The target is a PIN domain-containing protein from Lentisphaerota, possibly a single domain of a longer chain. Its binding site spans several helices and their adjoining loops, mixing hydrophobic side chains with polar groups and exposed backbone. All structures and binding effects described here are computed, and none has been measured.

Target sequence: MLLMDTCALIWLVEDLNSLGSSAKSSIAGSPDSLHISAISALEISLLATKKRIILPMEPFKWYSEAIKLHGITELPVTGEIAALSGKLPMIHKDPCDRIIIATAMLHKMKILTADDAFRKYEGVKVVW

Starting minibinder, 72 residues: GARARSEVQSELQEIAERRSRRGESGPEANDATYDEAIEYFRRRGRPELVAAAEEMFRRSRALRDRFLNRPQ

Co-folded model of the target and the binder:
Amino acid sequence: MLLMDTCALIWLVEDLNSLGSSAKSSIAGSPDSLHISAISALEISLLATKKRIILPMEPFKWYSEAIKLHGITELPVTGEIAALSGKLPMIHKDPCDRIIIATAMLHKMKILTADDAFRKYEGVKVVW
Amino acid sequence: GARARSEVQSELQEIAERRSRRGESGPEANDATYDEAIEYFRRRGRPELVAAAEEMFRRSRALRDRFLNRPQ
């Protein structure tokens, strides 16, 4: 079971080669096991609003089409996930990343991310 | 269908890894990865996978982020 961070989704859509070697290998072996947190829709919308990316369509439409294209399962941000994210050690301060980490902990997923800081959380497996 | 997408995704990732090891990256390398997958399925007589890969390629190009290609 694989949980993508927001940047991994962007690379999957725009530049497959930029995914990490272990990430590509994991996706190739289990292409139906891709998941994403609904919080990534917020991150993409914020990136577009801040002009950090330029999308060819409305941000939520882009996100929806991207996850449909690759058969990605969206996971909701439940109250349990949100509460757990607030209790994580203050290694990573970004609320969106903390929600992704909490989601992976509760669902027992490996995280596809280039951010090595995720590895610092006990029990969190990172694939890149 | 879903099975065709899964087979295409697996092949795309394998091709992308080989091209990445040769130092290829960016939009041109991504296009080349899709082209190689399409040709691979065509040579193996898998027209439904060719169609799925072509559709995925078309949709992927429609979603391409332009920020990485636009200097400020």
């Amino acid at each position: 079971m694989l949980l993508m961070d927001t940047c991994a989704l962007i690379w999957l859509v725009e530049d497959l080669n930029s995914l990490g070697s272990s990430a590509k290998s994991s996706i190739a072996g289990s292409p139906d096991s891709l998941h994403i947190s609904a919080i990534s829709a917020l991150e993409i919308s914020l990136l577009a609003t801040k002009k950090r990316i330029i999308l060819p369509m409305e941000p939520f439409k882009w996100y929806s089409e991207a996850i449909k294209l690759h058969g990605i399962t969206e996971l909701p941000v439940t109250g349990e996930i949100a509460a757990l994210s607030g209790k994580l050690p203050m290694i990573h301060k970004d609320p969106c990343d903390r929600i992704i980490i909490a989601t992976a902990m509760l669902h027992k997923m490996k995280i596809l991310t280039a951010d090595d800081a995720f590895r610092k959380y006990e029990g969190v497996k990172v694939v890149w | 269908g879903a099975r065709a997408r899964s087979e295409v995704q697996s092949e795309l990732q394998e091709i992308a890894e080989r091209r990445s090891r040769r130092g290829e990256s960016g939009p041109e390398a991504n296009d080349a990865t899709y082209d190689e997958a399409i040709e691979y399925f065509r040579r193996r007589g898998r027209p439904e996978l060719v169609a799925a890969a072509e559709e995925m390629f078309r949709r992927s190009r429609a979603l391409r982020d332009r920020f990485l290609n636009r200097p400020q």

The binder's first helix runs along target L16, K24, I27, A28 and P31. The following loop and second helix meet target D15, L16 and N17, while the third helix lies against target V13, W62 and L69 and leads into a tail near target I54. Each mutant is made from the baseline, the best design so far, and compared with it. Residues belong to the binder unless marked as the target's.

The first mutant, E24S with N30E, is predicted to impair binding severely. In the baseline, the backbone of loop residue E24 hydrogen-bonds to target N17, and N30, in the second helix, rests on target D15 and bonds to the backbone of target L16. The mutant cannot be placed reliably. A glutamate beside target D15 may be repelled, although the two swaps cannot be separated.

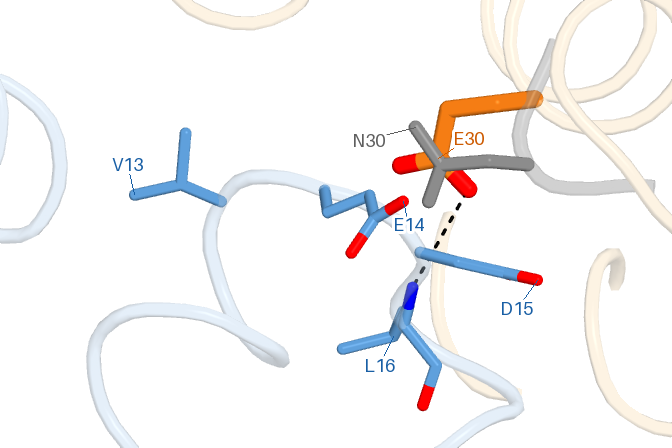
N30E beside target V13, E14, D15 and L16, with the old side chain gray, the new one orange and target residues blue. Throughout, dashed lines are the polar contacts of just the one model drawn; the description keeps to bonds found in a majority of the models.

The Q9S, A62S mutant is expected to keep roughly the affinity of the baseline, which stays in place. Q9, in the first helix, lies against target I27 and P31 and hydrogen-bonds to target H70, whereas serine only grazes target P31. Position 62, in the third helix, remains marginal. The glutamine's contacts therefore seem dispensable.

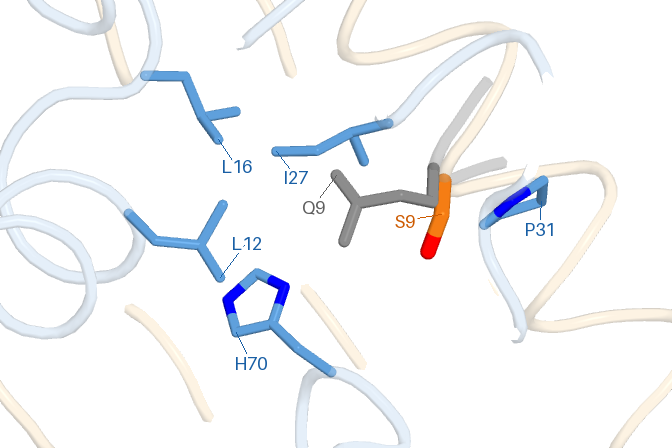
Q9S with target I27, P31 and H70.

Taken alone, M56W is predicted to bind far less tightly. M56, in the third helix, sits against target L69. Tryptophan also reaches target H70, and the tail gains contacts, but R5 leaves target H70 and A16 leaves target K24. The bulky ring may unseat the first helix, at a cost the added contacts do not repay.

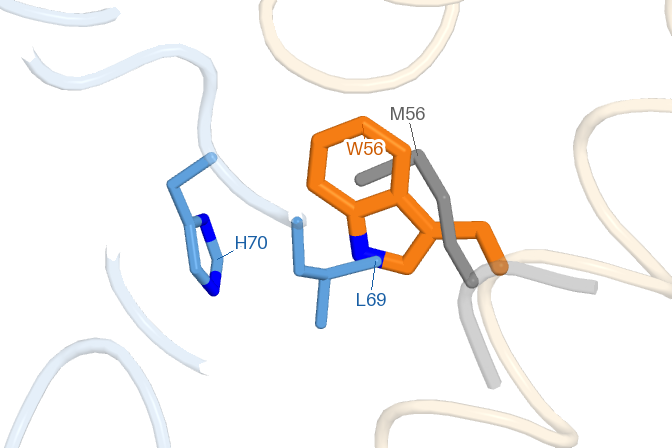
M56W with target L69 and H70.

The S20Q mutant shows greatly reduced binding in the model. S20, in the first helix, fits against target N17 and hydrogen-bonds to its backbone. With glutamine no dependable complex emerges, suggesting that this close approach suits a short hydroxyl side chain better than a long amide.

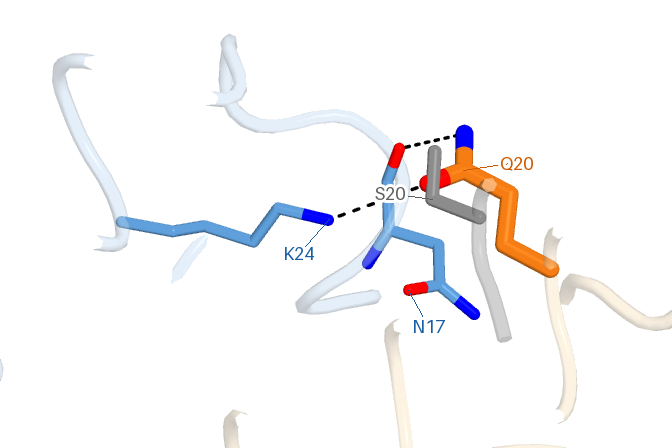
S20Q with target N17 and K24.

For R5K with Q13G, the predicted binding outlook is negative. Both lie in the first helix. Lysine trades the arginine's packing against target H70 and G71 for a hydrogen bond to the backbone of target K68. Glycine gives up nearly all contact with target K24, I27 and A28, and the salt bridge from E17 to target K24 disappears. Lost packing and a more flexible helix are plausible causes, though neither swap is isolated.

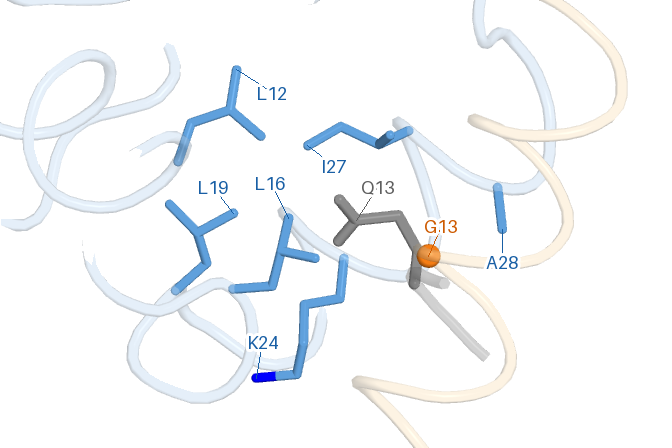
Q13G with target L16, L19, K24, I27 and A28.

Pairing E24K with F67M sharply impairs computed binding. The swaps alter the loop whose backbone bonds to target N17 and the tail residue that leans on target I54. The resulting arrangement is too uncertain for its contacts to show whether the charge reversal or the lost ring matters more.

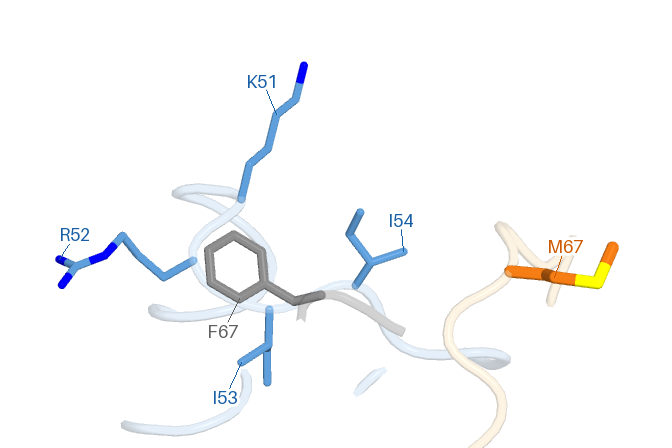
F67M, overlaid on the baseline pose, with target K51, R52, I53 and I54.

The E17A, S25P mutant is expected to lose much of its affinity. Alanine removes the first helix's hydrogen bond to target S21 and its salt bridge with target K24. Proline replaces a loop serine that only brushes the target, and elsewhere L12 and S20 lose their packing against target L16 and N17, respectively. Either the missing polar contacts or a constrained loop could be responsible.

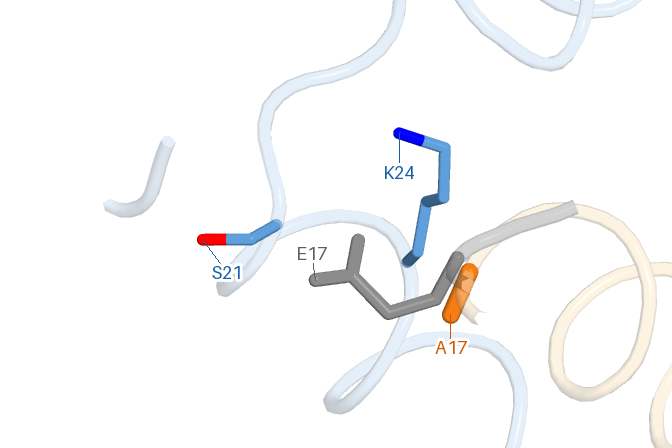
E17A with target S21 and K24.

Taken together, S6R and R64F give far weaker predicted binding. S6, early in the first helix, nestles against target P31 and hydrogen-bonds to target D32, while R64 in the tail hardly meets target E14 and P56. No reliable placement is found for the mutant. Arginine may be too large for the serine's position, but R64F could also contribute.

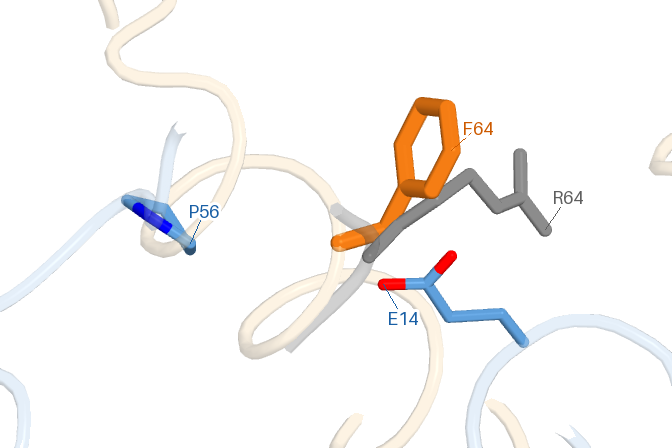
R64F, overlaid on the baseline pose, with target E14 and P56.

The R5Q, L63Y mutant shows a large fall in modelled binding. L63, in the third helix, is surrounded by target V13, M57, W62, E65 and A66, and R5 lies on target H70 and G71. The mutant has no well-defined binding mode. Tyrosine plausibly overfills a pocket suited to leucine, although its effect is confounded with the loss of arginine.

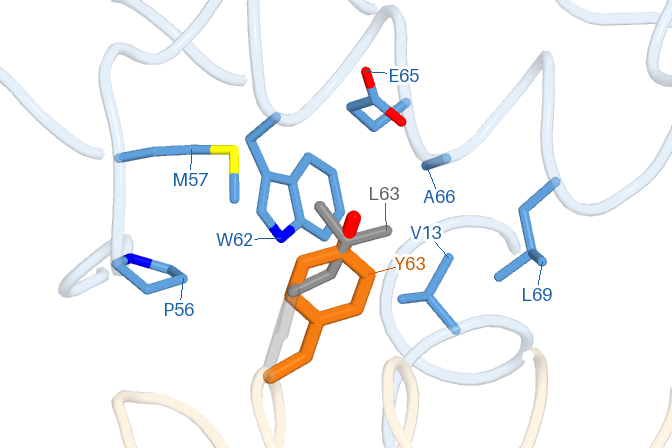
L63Y with target V13, M57, W62, E65 and A66.

For R19E, the computed outlook is strongly negative. R19, in the first helix, only skims target N17, and glutamate makes no lasting contact. Nevertheless, S20 and E24 both lose their hydrogen bonds to target N17. An added negative charge may disturb this end of the helix and the adjoining loop, so even a peripheral residue can matter.

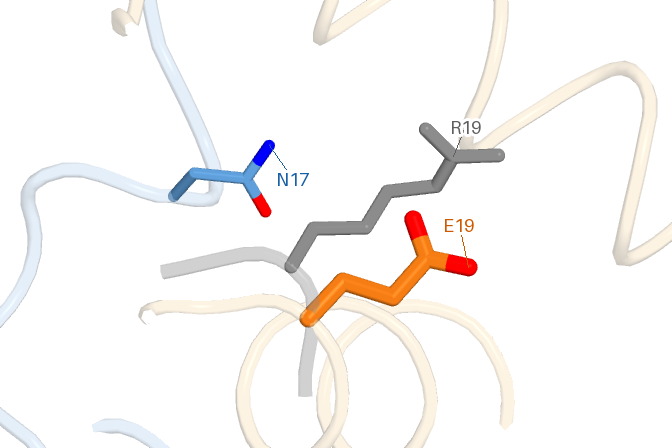
R19E with target N17.

Combining Y34K with R70K is predicted to impair binding greatly. Y34, in the second helix, covers target L16, whereas R70 in the tail has no stable partner. The mutant's position on the target is unresolved. Replacing an aromatic ring with a charge beside a leucine is the likelier cause, though it is not tested separately.

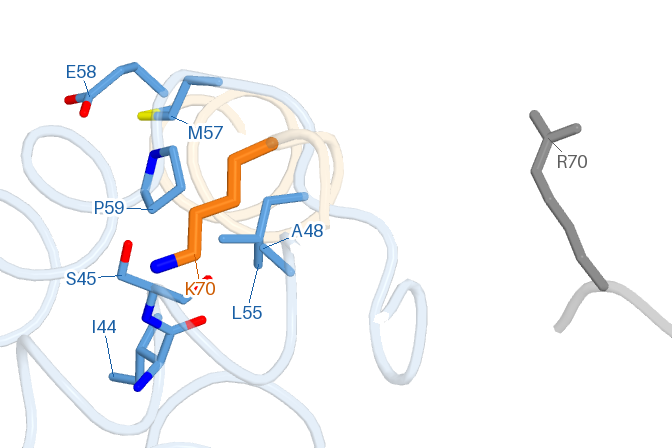
R70K, overlaid on the baseline pose, with target residues including L55, M57, E58 and P59.

The E17D mutant is expected to retain about the same affinity, and is not carried forward. The shorter acid still hydrogen-bonds to target S21 and touches target K24, but no longer forms the salt bridge. That bridge appears inessential, and its loss alone is unlikely to explain the E17A, S25P result.

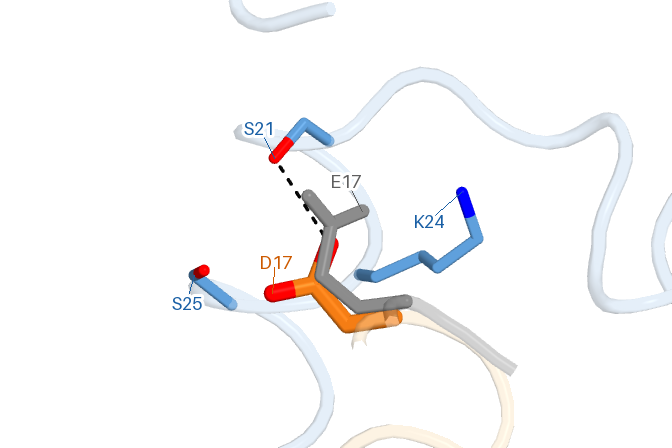
E17D with target S21, K24 and S25.

Together, R19L and N30K are predicted to bind much less tightly. Leucine replaces a residue at the fringe of target N17, and lysine replaces the amide that meets target D15 and the backbone of target L16. No trustworthy complex results. Both charges at position 30 have now accompanied large losses, each with a second swap, hinting that a neutral side chain is preferred.

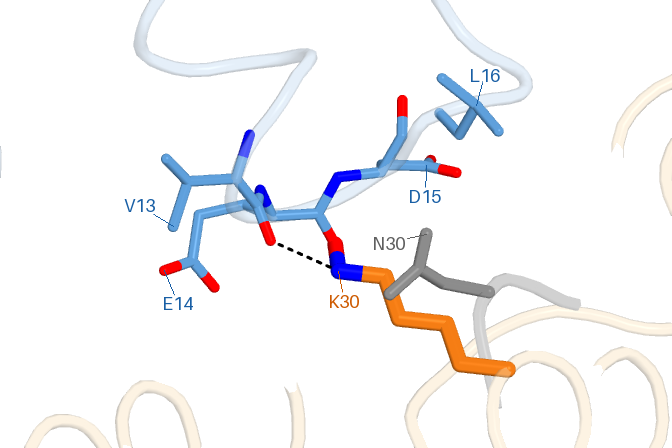
N30K with target V13, E14, D15 and L16.

The Q13M mutant shows improved predicted binding and becomes the baseline. Methionine keeps the glutamine's contacts with target K24, I27 and A28 and extends to target L16 and L19. A flexible, nonpolar side chain probably suits this largely hydrophobic patch better than an amide, which must shed water to be buried. The same reasoning fits the decline seen when glycine occupies this position.

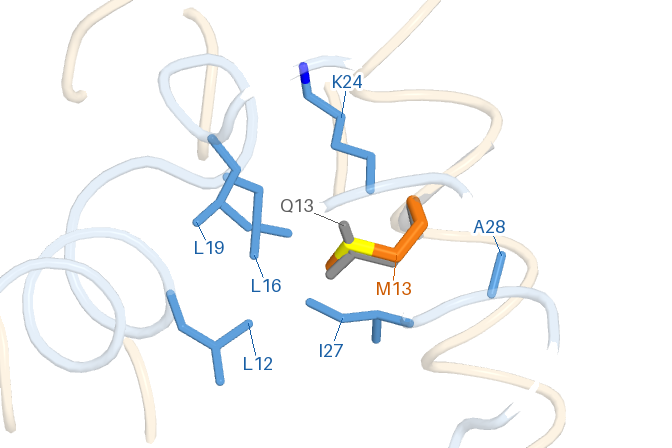
Q13M with target L16, L19, K24, I27 and A28.

For F67E with N69S, the predicted outlook is neutral, and neither swap is kept. In the Q13M baseline, F67 makes only glancing contact with target I54, as does the glutamate, and position 69 has no steady partner in either form. This part of the tail seems too loosely engaged to distinguish a ring from an acid.

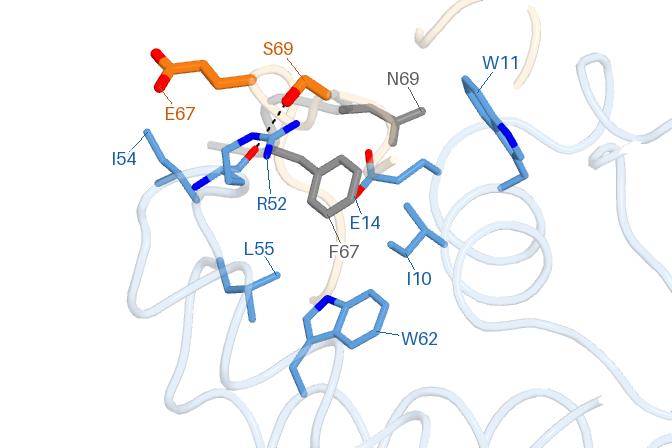
F67E and N69S with target residues including W11, E14, R52 and I54.

Pairing D65L with L68P improves computed binding, and both tail swaps join Q13M in the baseline. In the Q13M design, D65 merely brushes target P56. Leucine instead lies against target E14, I53, L55 and W62, with its backbone hydrogen-bonded to target E14. Proline retains the contact of L68 with target I54 and adds target R52. Between them, R66 gains a backbone-to-backbone hydrogen bond with target I54, and F67 settles on target I53. Replacing an acid near target E14 with a hydrophobic group may anchor the tail while proline stiffens it, but the credit belongs to the pair.

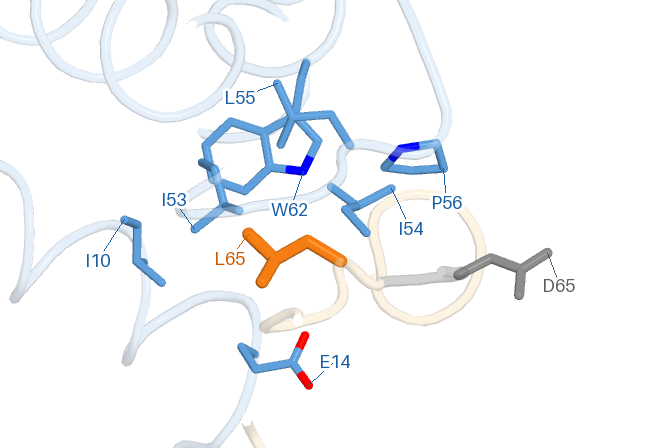
D65L, with the old binder overlaid on the new pose, beside target E14, I53, L55 and W62.

The R19L mutant is expected to match the baseline's affinity and is not adopted. Leucine, like arginine, scarcely meets target N17. S20 and E24 lose their hydrogen bonds to that residue, as with R19E, but here the backbone of A29 gains one. Although the baseline has changed, this suggests that the earlier losses owe more to glutamate at position 19 and lysine at position 30 than to removing arginine.

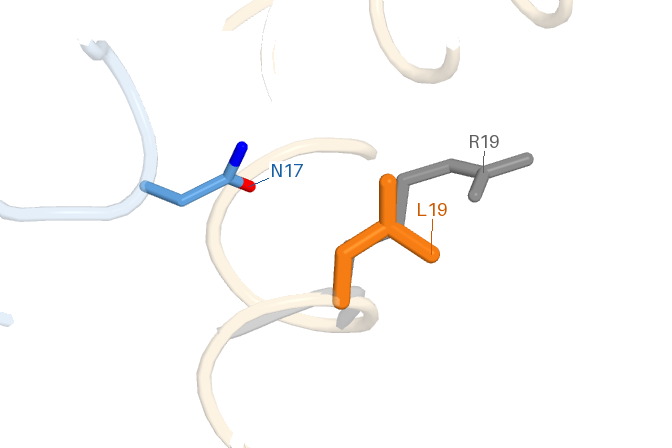
R19L with target N17.

Taken together, Q9A and R59K are predicted to bind about as tightly as the baseline, which is retained. Alanine gives up packing against target I27 and hydrogen bonding to target H70, while lysine preserves the third helix's contact with target L69. A new salt bridge from R5 to target D32 and contact between P68 and target I53 may compensate. As with serine, a small residue seems acceptable at position 9.

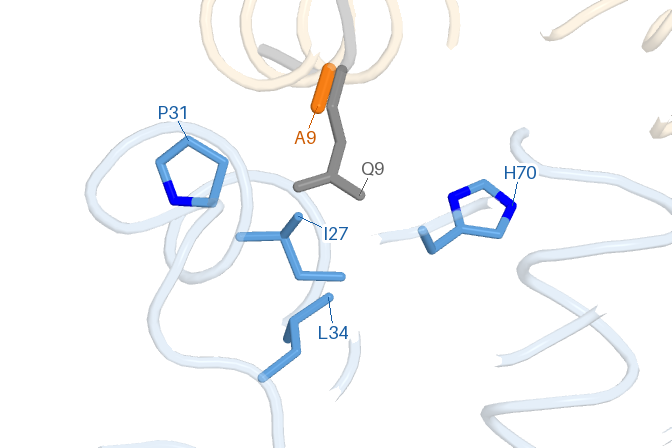
Q9A with target I27, P31, L34 and H70.

The N30Q mutant shows essentially unchanged binding in the model and is not kept. Glutamine preserves the contact with target D15 and the bond to the backbone of target L16, adding a bond to the backbone of target V13 and packing against target E14 and L16. The extra contacts bring no evident gain, but the result fits a preference for a neutral amide.

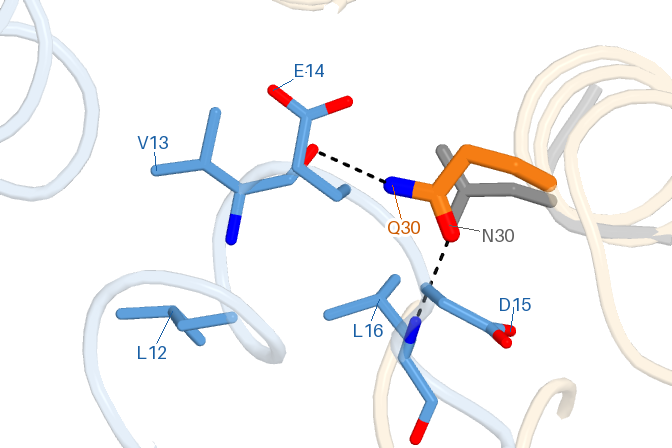
N30Q with target V13, E14, D15 and L16.

The best design overall carries Q13M, D65L and L68P. It is predicted to bind far better than the starting design, and its interface is modelled with confidence.

Final sequence: GARARSEVQSELMEIAERRSRRGESGPEANDATYDEAIEYFRRRGRPELVAAAEEMFRRSRALRLRFPNRPQ

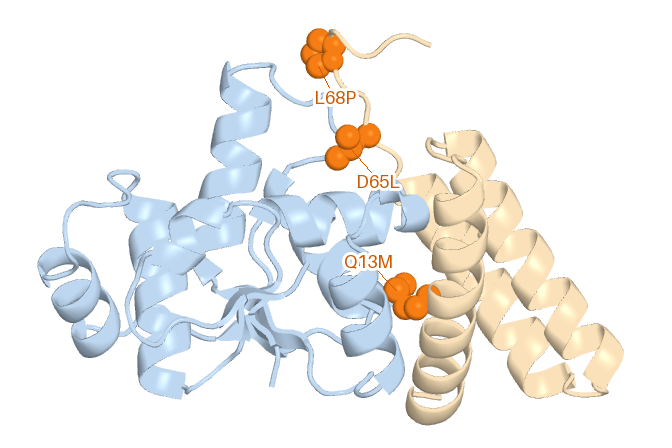
The whole final complex, with the target pale blue, the binder pale orange and the side chains changed by Q13M, D65L and L68P as orange spheres.

Against this target, the predictions favor hydrophobic anchors linked by close polar contacts. Position 13 is best served by a flexible nonpolar side chain, such as methionine, reaching target L16, L19 and I27. In the tail, L65 and P68 are favored as a pair, engaging target R52 through L55 and target W62, while L63 occupies the neighboring pocket. Around target D15, L16 and N17, the models support a small serine at position 20 and a neutral amide at position 30. Position 17 accepts either acid, position 9 tolerates small residues, and position 59 accepts lysine.

The predictions argue most directly against tryptophan at position 56, glutamine at 20 and glutamate at 19. With less certainty, because the swaps come in pairs, they also discourage a charge at 30 or 34, added bulk at 6 or 63, glycine at 13, and changes to the loop at 24 and 25. Additional contacts do not by themselves improve predicted binding. The favored designs place suitably sized nonpolar side chains on the target's hydrophobic patches while leaving the surrounding hydrogen bonds intact.